Student: What surface does this nanobody cover on its target, the DUF4259 domain-containing protein from Actinomycetes?

The target sequence is: MGTWDFGPFDNDTAADWSGELNDAEPGRRVELIREALTAAANEDEYLDSDYACEAIAAAAVVASQLPGGPAITTSYGPDFLVQGGTIDLPDDLPELALQALARVAGEDSEWRDLWEDSFGKALRALEPIRAALEEAL

The starting nanobody is: EVQLVESGGGVVQPGGSLRLSCAASGFKIFTKRMAWYRQAAGIERELIASIRSIVRIDYVDSVKGRFTISRDNSENTMYLQMNSLRAEDTGLYYCARMDSSTNAVDYWGQGTLVTVSS

A model of the two together, with the target as the first chain:
Amino acid sequence: MGTWDFGPFDNDTAADWSGELNDAEPGRRVELIREALTAAANEDEYLDSDYACEAIAAAAVVASQLPGGPAITTSYGPDFLVQGGTIDLPDDLPELALQALARVAGEDSEWRDLWEDSFGKALRALEPIRAALEEAL
Amino acid sequence: EVQLVESGGGVVQPGGSLRLSCAASGFKIFTKRMAWYRQAAGIERELIASIRSIVRIDYVDSVKGRFTISRDNSENTMYLQMNSLRAEDTGLYYCARMDSSTNAVDYWGQGTLVTVSS
Repeated sequence: MGTWDFGPFDNDTAADWSGELNDAEPGRRVELIREALTAAANEDEYLDSDYACEAIAAAAVVASQLPGGPAITTSYGPDFLVQGGTIDLPDDLPELALQALARVAGEDSEWRDLWEDSFGKALRALEPIRAALEEAL
Repeated sequence: EVQLVESGGGVVQPGGSLRLSCAASGFKIFTKRMAWYRQAAGIERELIASIRSIVRIDYVDSVKGRFTISRDNSENTMYLQMNSLRAEDTGLYYCARMDSSTNAVDYWGQGTLVTVSS
């Protein structure tokens, strides 16, 4: 699995998930986003980094649709959003996204463990997303 | 204590249908990649279908279009709908949970026998 920077789409897992979201029928996109967030938020055992990276990408999508949230401009994000499109998301997704991000950054998380000494930088890269989600509560 | 319990196997004629169930306990089925494996006599178990999300569903070519994997998260149960059954589909069908970090099977069910014969 390739990771090249700290951003939410700067890894192969997130980029692949973004392509799947873009290619999905528009009516299925909310389900995909919710599934990614839910799988991470509800993992009671060890959280695999693939699930964590997808949840972070999904949280970035949610945040991008909120006032003041970071826009998705990298070519590794979902094309329809990179091109300026929008998606109507249910009002409960910001809270679910925050739960997922907390789980990803918490104990028993491969994503957290794999960063080792760079974990602080990885957390700071998520902060704009987390802040936008918190303001939406 | 993770447990996977299959049911729904039986004897069916060619062209018939069966629905297999895998009831899971000890974990939430939607947090893991789940799979069906099949074992014909004298052959190693082979992966035939897996589900990780509503769009991440994979099938081997020999069952595509005939078998449908699904899950019901509220019942914590995975299903395999098998249509247009053929004699070569005869075998033991196993429910499996795949390990998050290795993508290998970490828990197996007991298996349920499917026999397709006239």

Tutor: It covers a mostly helical patch and an adjoining loop, both rich in acidic side chains. Every structure and outcome here is a computational prediction, with no assay behind it. Residues are numbered sequentially along each chain, without an antibody numbering scheme. Each step mutates the template, meaning the best design so far, and is compared with it.

Student: What does S101K do in CDR3?

Tutor: Predicted affinity rises, and this variant becomes the template. Ser101 only grazes the target's Asp48, while lysine brushes its Tyr46, Asp48 and Glu110. These contacts are faint, but a long, positive side chain plausibly suits such acidic surroundings.

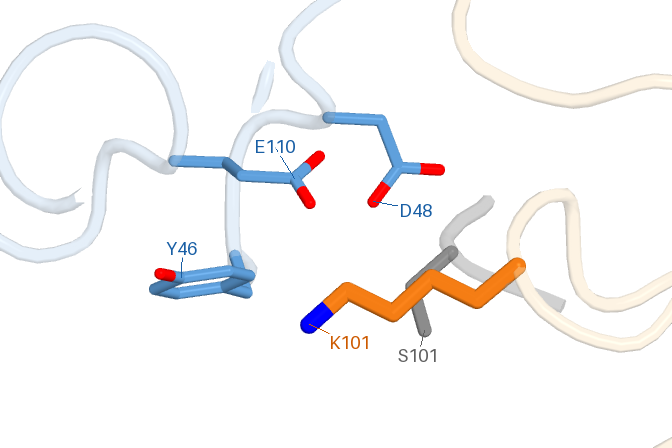
S101K is shown with the old side chain in gray, the new one in orange, and target residues Tyr46, Asp48 and Glu110 in blue. Here and below, any dashes link polar atoms that lie close in one sampled model; some don't hold up in repeat predictions, and the text doesn't count them.

Student: And D58E, in CDR2?

Tutor: It is predicted to be tolerated, with no real change, so the template keeps Asp58. Neither acid makes a lasting contact with the target, which may be why the extra length hardly matters.

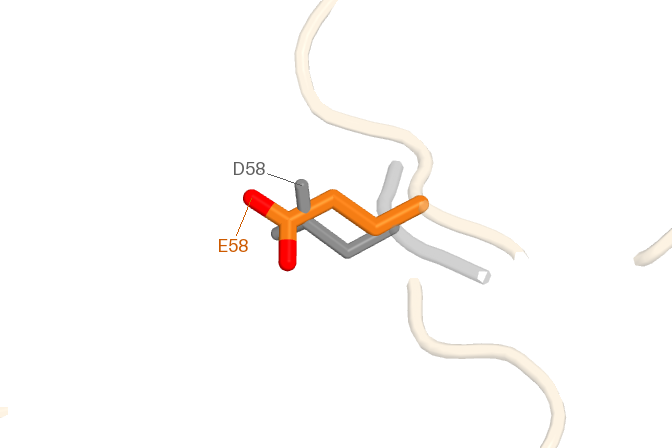
D58E is shown, with no target residue near enough to draw.

Student: How does R97F fare in CDR3?

Tutor: Predicted affinity falls steeply. Arg97 forms a salt bridge with Glu45 in the target's loop, and with phenylalanine the nanobody cannot be placed reliably. An uncharged ring cannot replace that pairing, which probably helps anchor the binder.

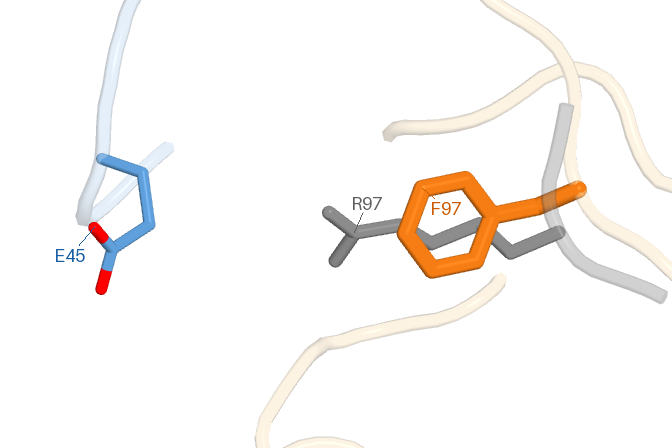
R97F is shown beside the target's Glu45.

Student: What about K32Y, in CDR1?

Tutor: That gives a far poorer predicted binder. Lys32 bridges to both Glu43 and Glu45 in the same target loop, whereas the tyrosine variant has no trustworthy modelled complex. Tyrosine can donate a hydrogen bond, but these paired acids seem to need a positive charge.

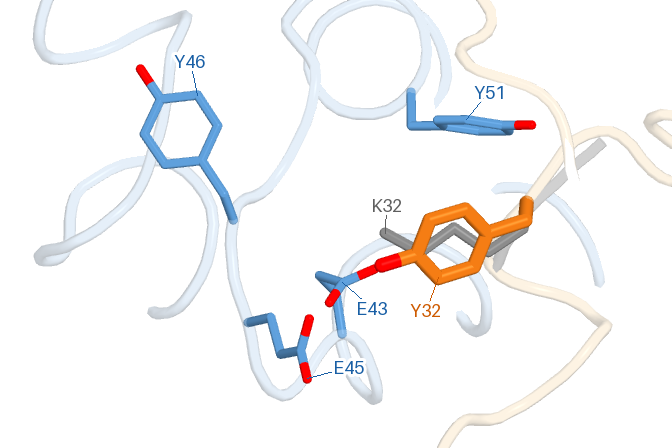
K32Y appears with target residues Glu43, Glu45, Tyr46 and Tyr51.

Student: What follows from S53G in CDR2?

Tutor: It underperforms in silico. Ser53 lightly touches the target's Glu35, while glycine skims its Tyr51 and Glu54 in a shifted pose. The backbone hydrogen bond from binder Arg33 to target Tyr51 gives way to ones from binder Phe30 and Lys32. Phe30 also trades target Asn42 for Ala39, and binder Thr31 stops resting against target Glu43. Glycine's flexibility may let the loop settle less favorably.

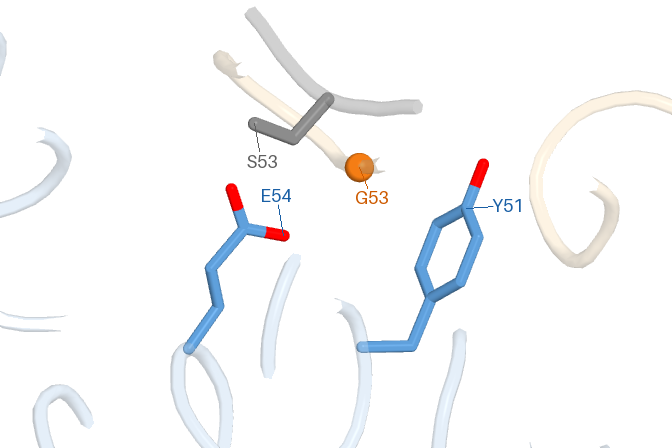
S53G is shown near target Tyr51 and Glu54, with the old binder laid onto the new pose.

Student: Where does F30R, in CDR1, lead?

Tutor: It is predicted to be severely damaging. Phe30 lies against Thr38 and Asn42 on a target helix, and arginine leaves no dependable binding arrangement. Although the wider surface is acidic, this spot appears to prefer a nonpolar side chain.

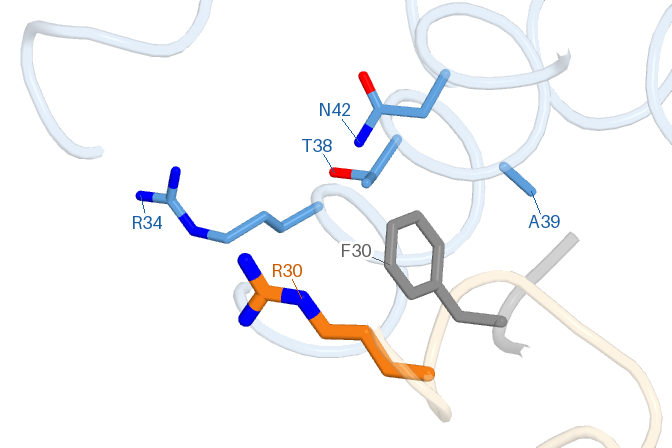
F30R is drawn with target residues Arg34, Thr38, Ala39 and Asn42.

Student: How does R52Q in CDR2 compare?

Tutor: Predicted affinity falls. Arg52 leans on the target's Tyr51 and forms a salt bridge with its Glu54. The shorter, neutral glutamine keeps only a glancing contact with Tyr51, so both reach and charge probably count.

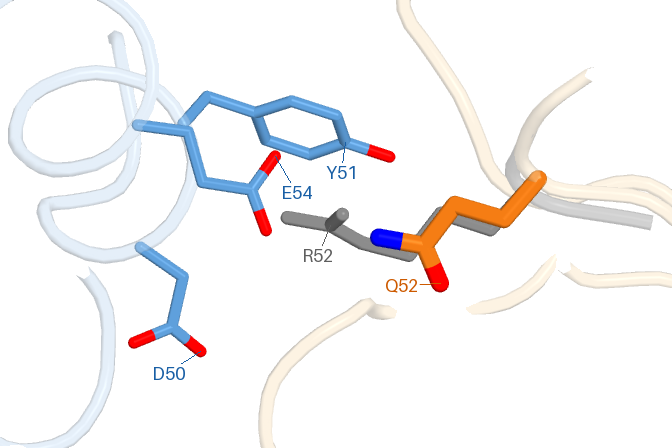
R52Q is shown with the target's Asp50, Tyr51 and Glu54.

Student: What happens with N103Y in CDR3?

Tutor: It outperforms the template in silico and is carried forward alongside S101K. Neither asparagine nor tyrosine touches the target consistently. Nearby, however, binder Ser100 gains packing against target Tyr51, and binder Lys101 against target Asp50. The mutation may act indirectly, by changing how CDR3 sits.

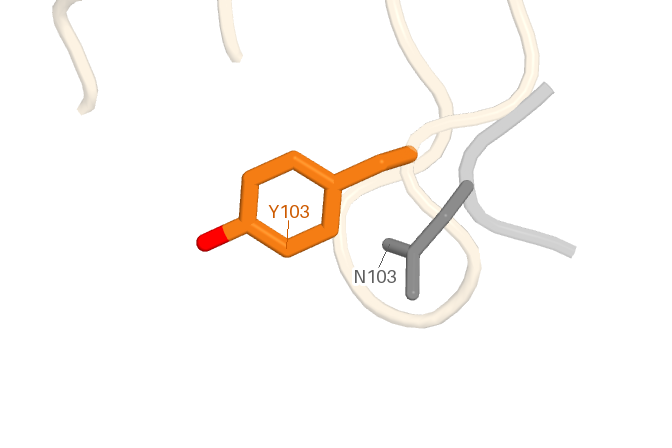
N103Y is shown without target residues, as none lies close enough.

Student: And the step that makes F30I in CDR1?

Tutor: It yields a better predicted binder, and Ile30 joins the template. Where phenylalanine meets the target's Thr38 and Asn42, isoleucine nestles against its Glu35, Thr38 and Ala39. A compact, branched hydrophobic group seems to fit this helix face better than a flat ring.

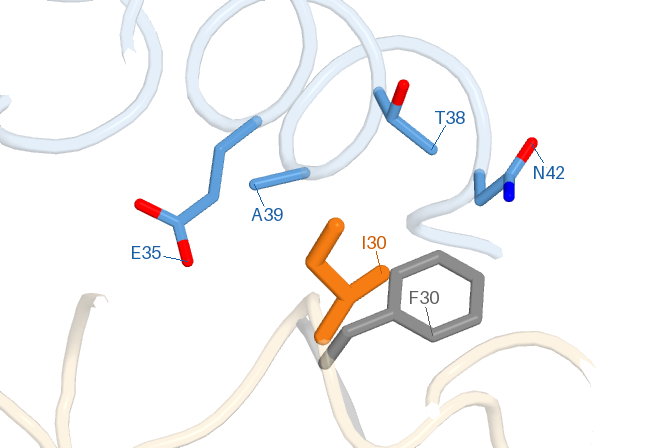
F30I appears beside target residues Glu35, Thr38, Ala39 and Asn42.

Student: What is the effect of S100R in CDR3?

Tutor: The mutation is predicted to be damaging. Ser100 hydrogen-bonds to the target's Asp48 and rests against its Tyr51. Arginine keeps the Tyr51 contact and adds packing and a salt bridge with target Asp50, but loses the Asp48 bond. The short hydrogen bond may be worth more here than a charge pair on a long, flexible side chain.

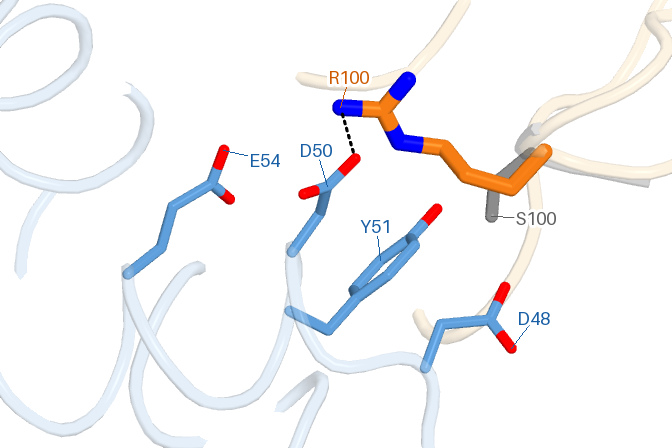
S100R is drawn with the target's Asp48, Asp50, Tyr51 and Glu54.

Student: How about R56K in CDR2?

Tutor: Predicted affinity holds about level, and the template retains Arg56. Both side chains lie against the target's Glu20 and form salt bridges with it and with Glu54. Either long, positive residue apparently serves.

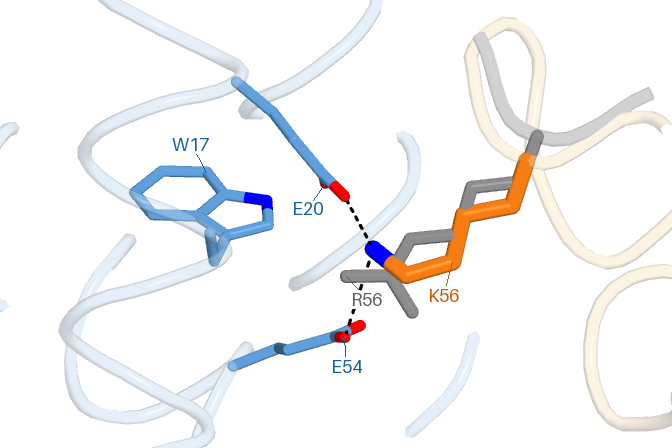
R56K is shown near target residues Trp17, Glu20 and Glu54.

Student: What does R52V do in that loop?

Tutor: It underperforms badly in silico. The salt bridge from Arg52 to target Glu54 disappears and the nanobody repositions, with valine touching target Asp50 and making a backbone hydrogen bond to target Tyr51. Binder Ile30 and Lys32 gain backbone bonds to Tyr51 too, and binder Arg33 pairs with target Asp48. But binder Lys28 loses its packing against target Asn42, and binder Ile54 loses packing against target Glu31 and its backbone bond to Glu35. As with glutamine, nothing seems to make up for arginine's reach and charge.

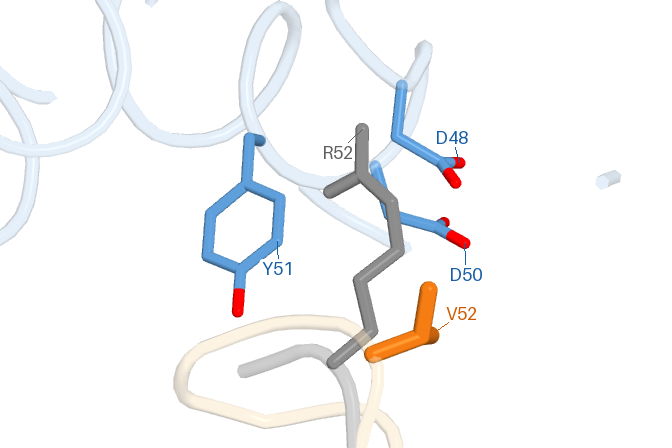
R52V is shown with target Asp48, Asp50 and Tyr51, the old binder overlaid on the new pose.

Student: Back in CDR1, what comes of I30W?

Tutor: Predicted affinity falls sharply. Tryptophan keeps the contact with target Thr38 and both touches and hydrogen-bonds to Asn42, but gives up isoleucine's contacts with Glu35 and Ala39. Binder Val55 also loses its packing against target Glu20. The double ring is probably too bulky to sit where isoleucine does.

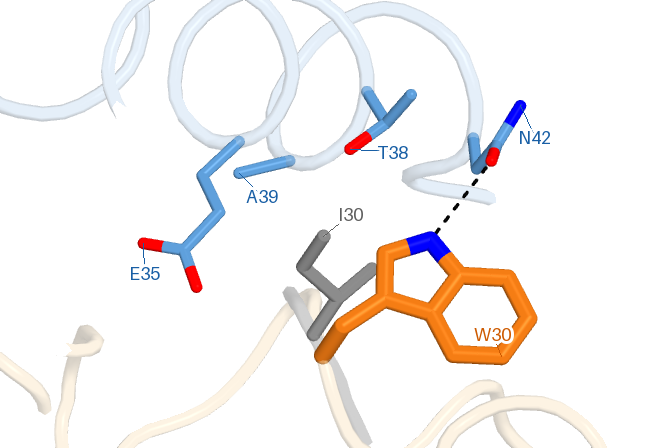
I30W appears with the target's Glu35, Thr38, Ala39 and Asn42.

Student: And I30T?

Tutor: This is a much poorer predicted binder. Isoleucine's packing dwindles to faint contacts with target Thr38, Ala39 and Asn42, and binder Thr31 loses its hydrogen bond to target Glu43. Threonine is also branched, but is likely too small and polar for the site.

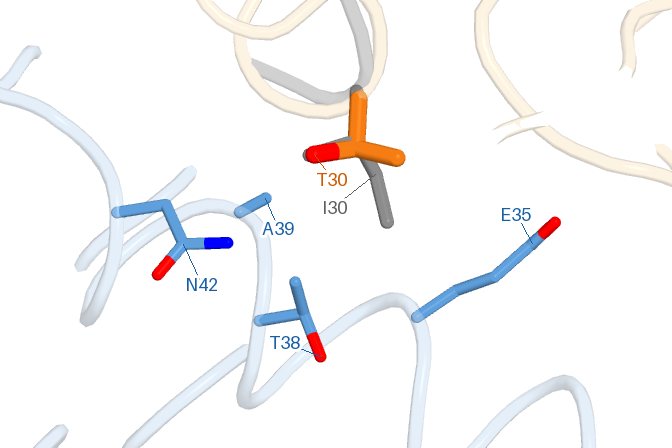
I30T is drawn beside target residues Glu35, Thr38, Ala39 and Asn42.

Student: How does S53R in CDR2 turn out?

Tutor: It is predicted to be highly damaging. Serine only brushes the target's Glu35, whereas arginine presses against its Glu35 and Ala36 and bridges to its Glu54. Binder Arg52 even gains a hydrogen bond to target Tyr51. These added contacts do not explain the loss, though crowding is one possibility.

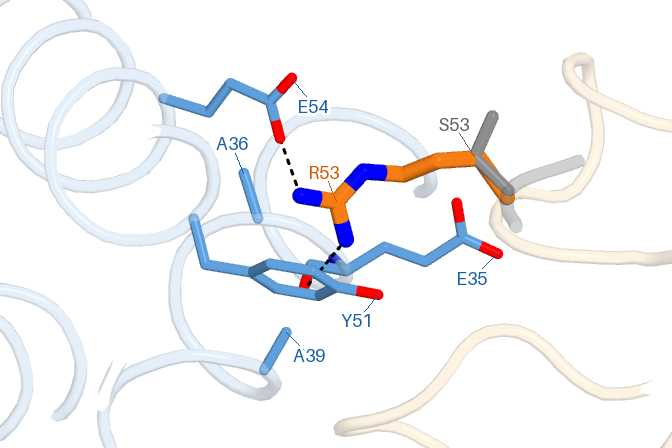
S53R is shown with target residues Glu35, Ala36, Ala39, Tyr51 and Glu54.

Student: Which design ranks highest overall?

Tutor: The one carrying F30I, S101K and N103Y. It is a far better predicted binder than the start, with a confidently modelled interface in which its Lys101 forms a salt bridge with target Glu110.

Its sequence is: EVQLVESGGGVVQPGGSLRLSCAASGFKIITKRMAWYRQAAGIERELIASIRSIVRIDYVDSVKGRFTISRDNSENTMYLQMNSLRAEDTGLYYCARMDSKTYAVDYWGQGTLVTVSS

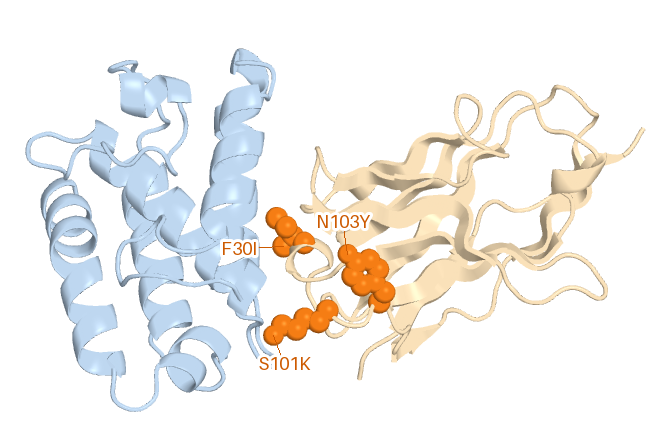
The whole final complex is shown with the target in pale blue, the binder in pale orange, and side chains that differ from the start as orange spheres.

Student: So what does this target want from a binder?

Tutor: The predictions favor positive side chains placed at particular target acids: binder Lys32 and Arg97 at the Glu43 and Glu45 loop, Arg52 at Glu54, arginine or lysine at position 56 between Glu20 and Glu54, and Lys101 near Glu110. They also favor a medium-sized hydrophobic residue at binder position 30, with isoleucine the best of those tried, small serines at 53 and 100, and tyrosine at 103. Binder Ile54 and Val55 add modelled packing around target Leu32, and framework Arg71 pairs with target Glu35, though no step tests them.

They argue against removing the binder's charges at 32, 52 or 97, putting a charged, oversized or small polar residue at 30, or using glycine at 53. Nor do they favor adding positive charge indiscriminately: even on this acidic surface, arginine at 30, 53 or 100 lowers predicted affinity.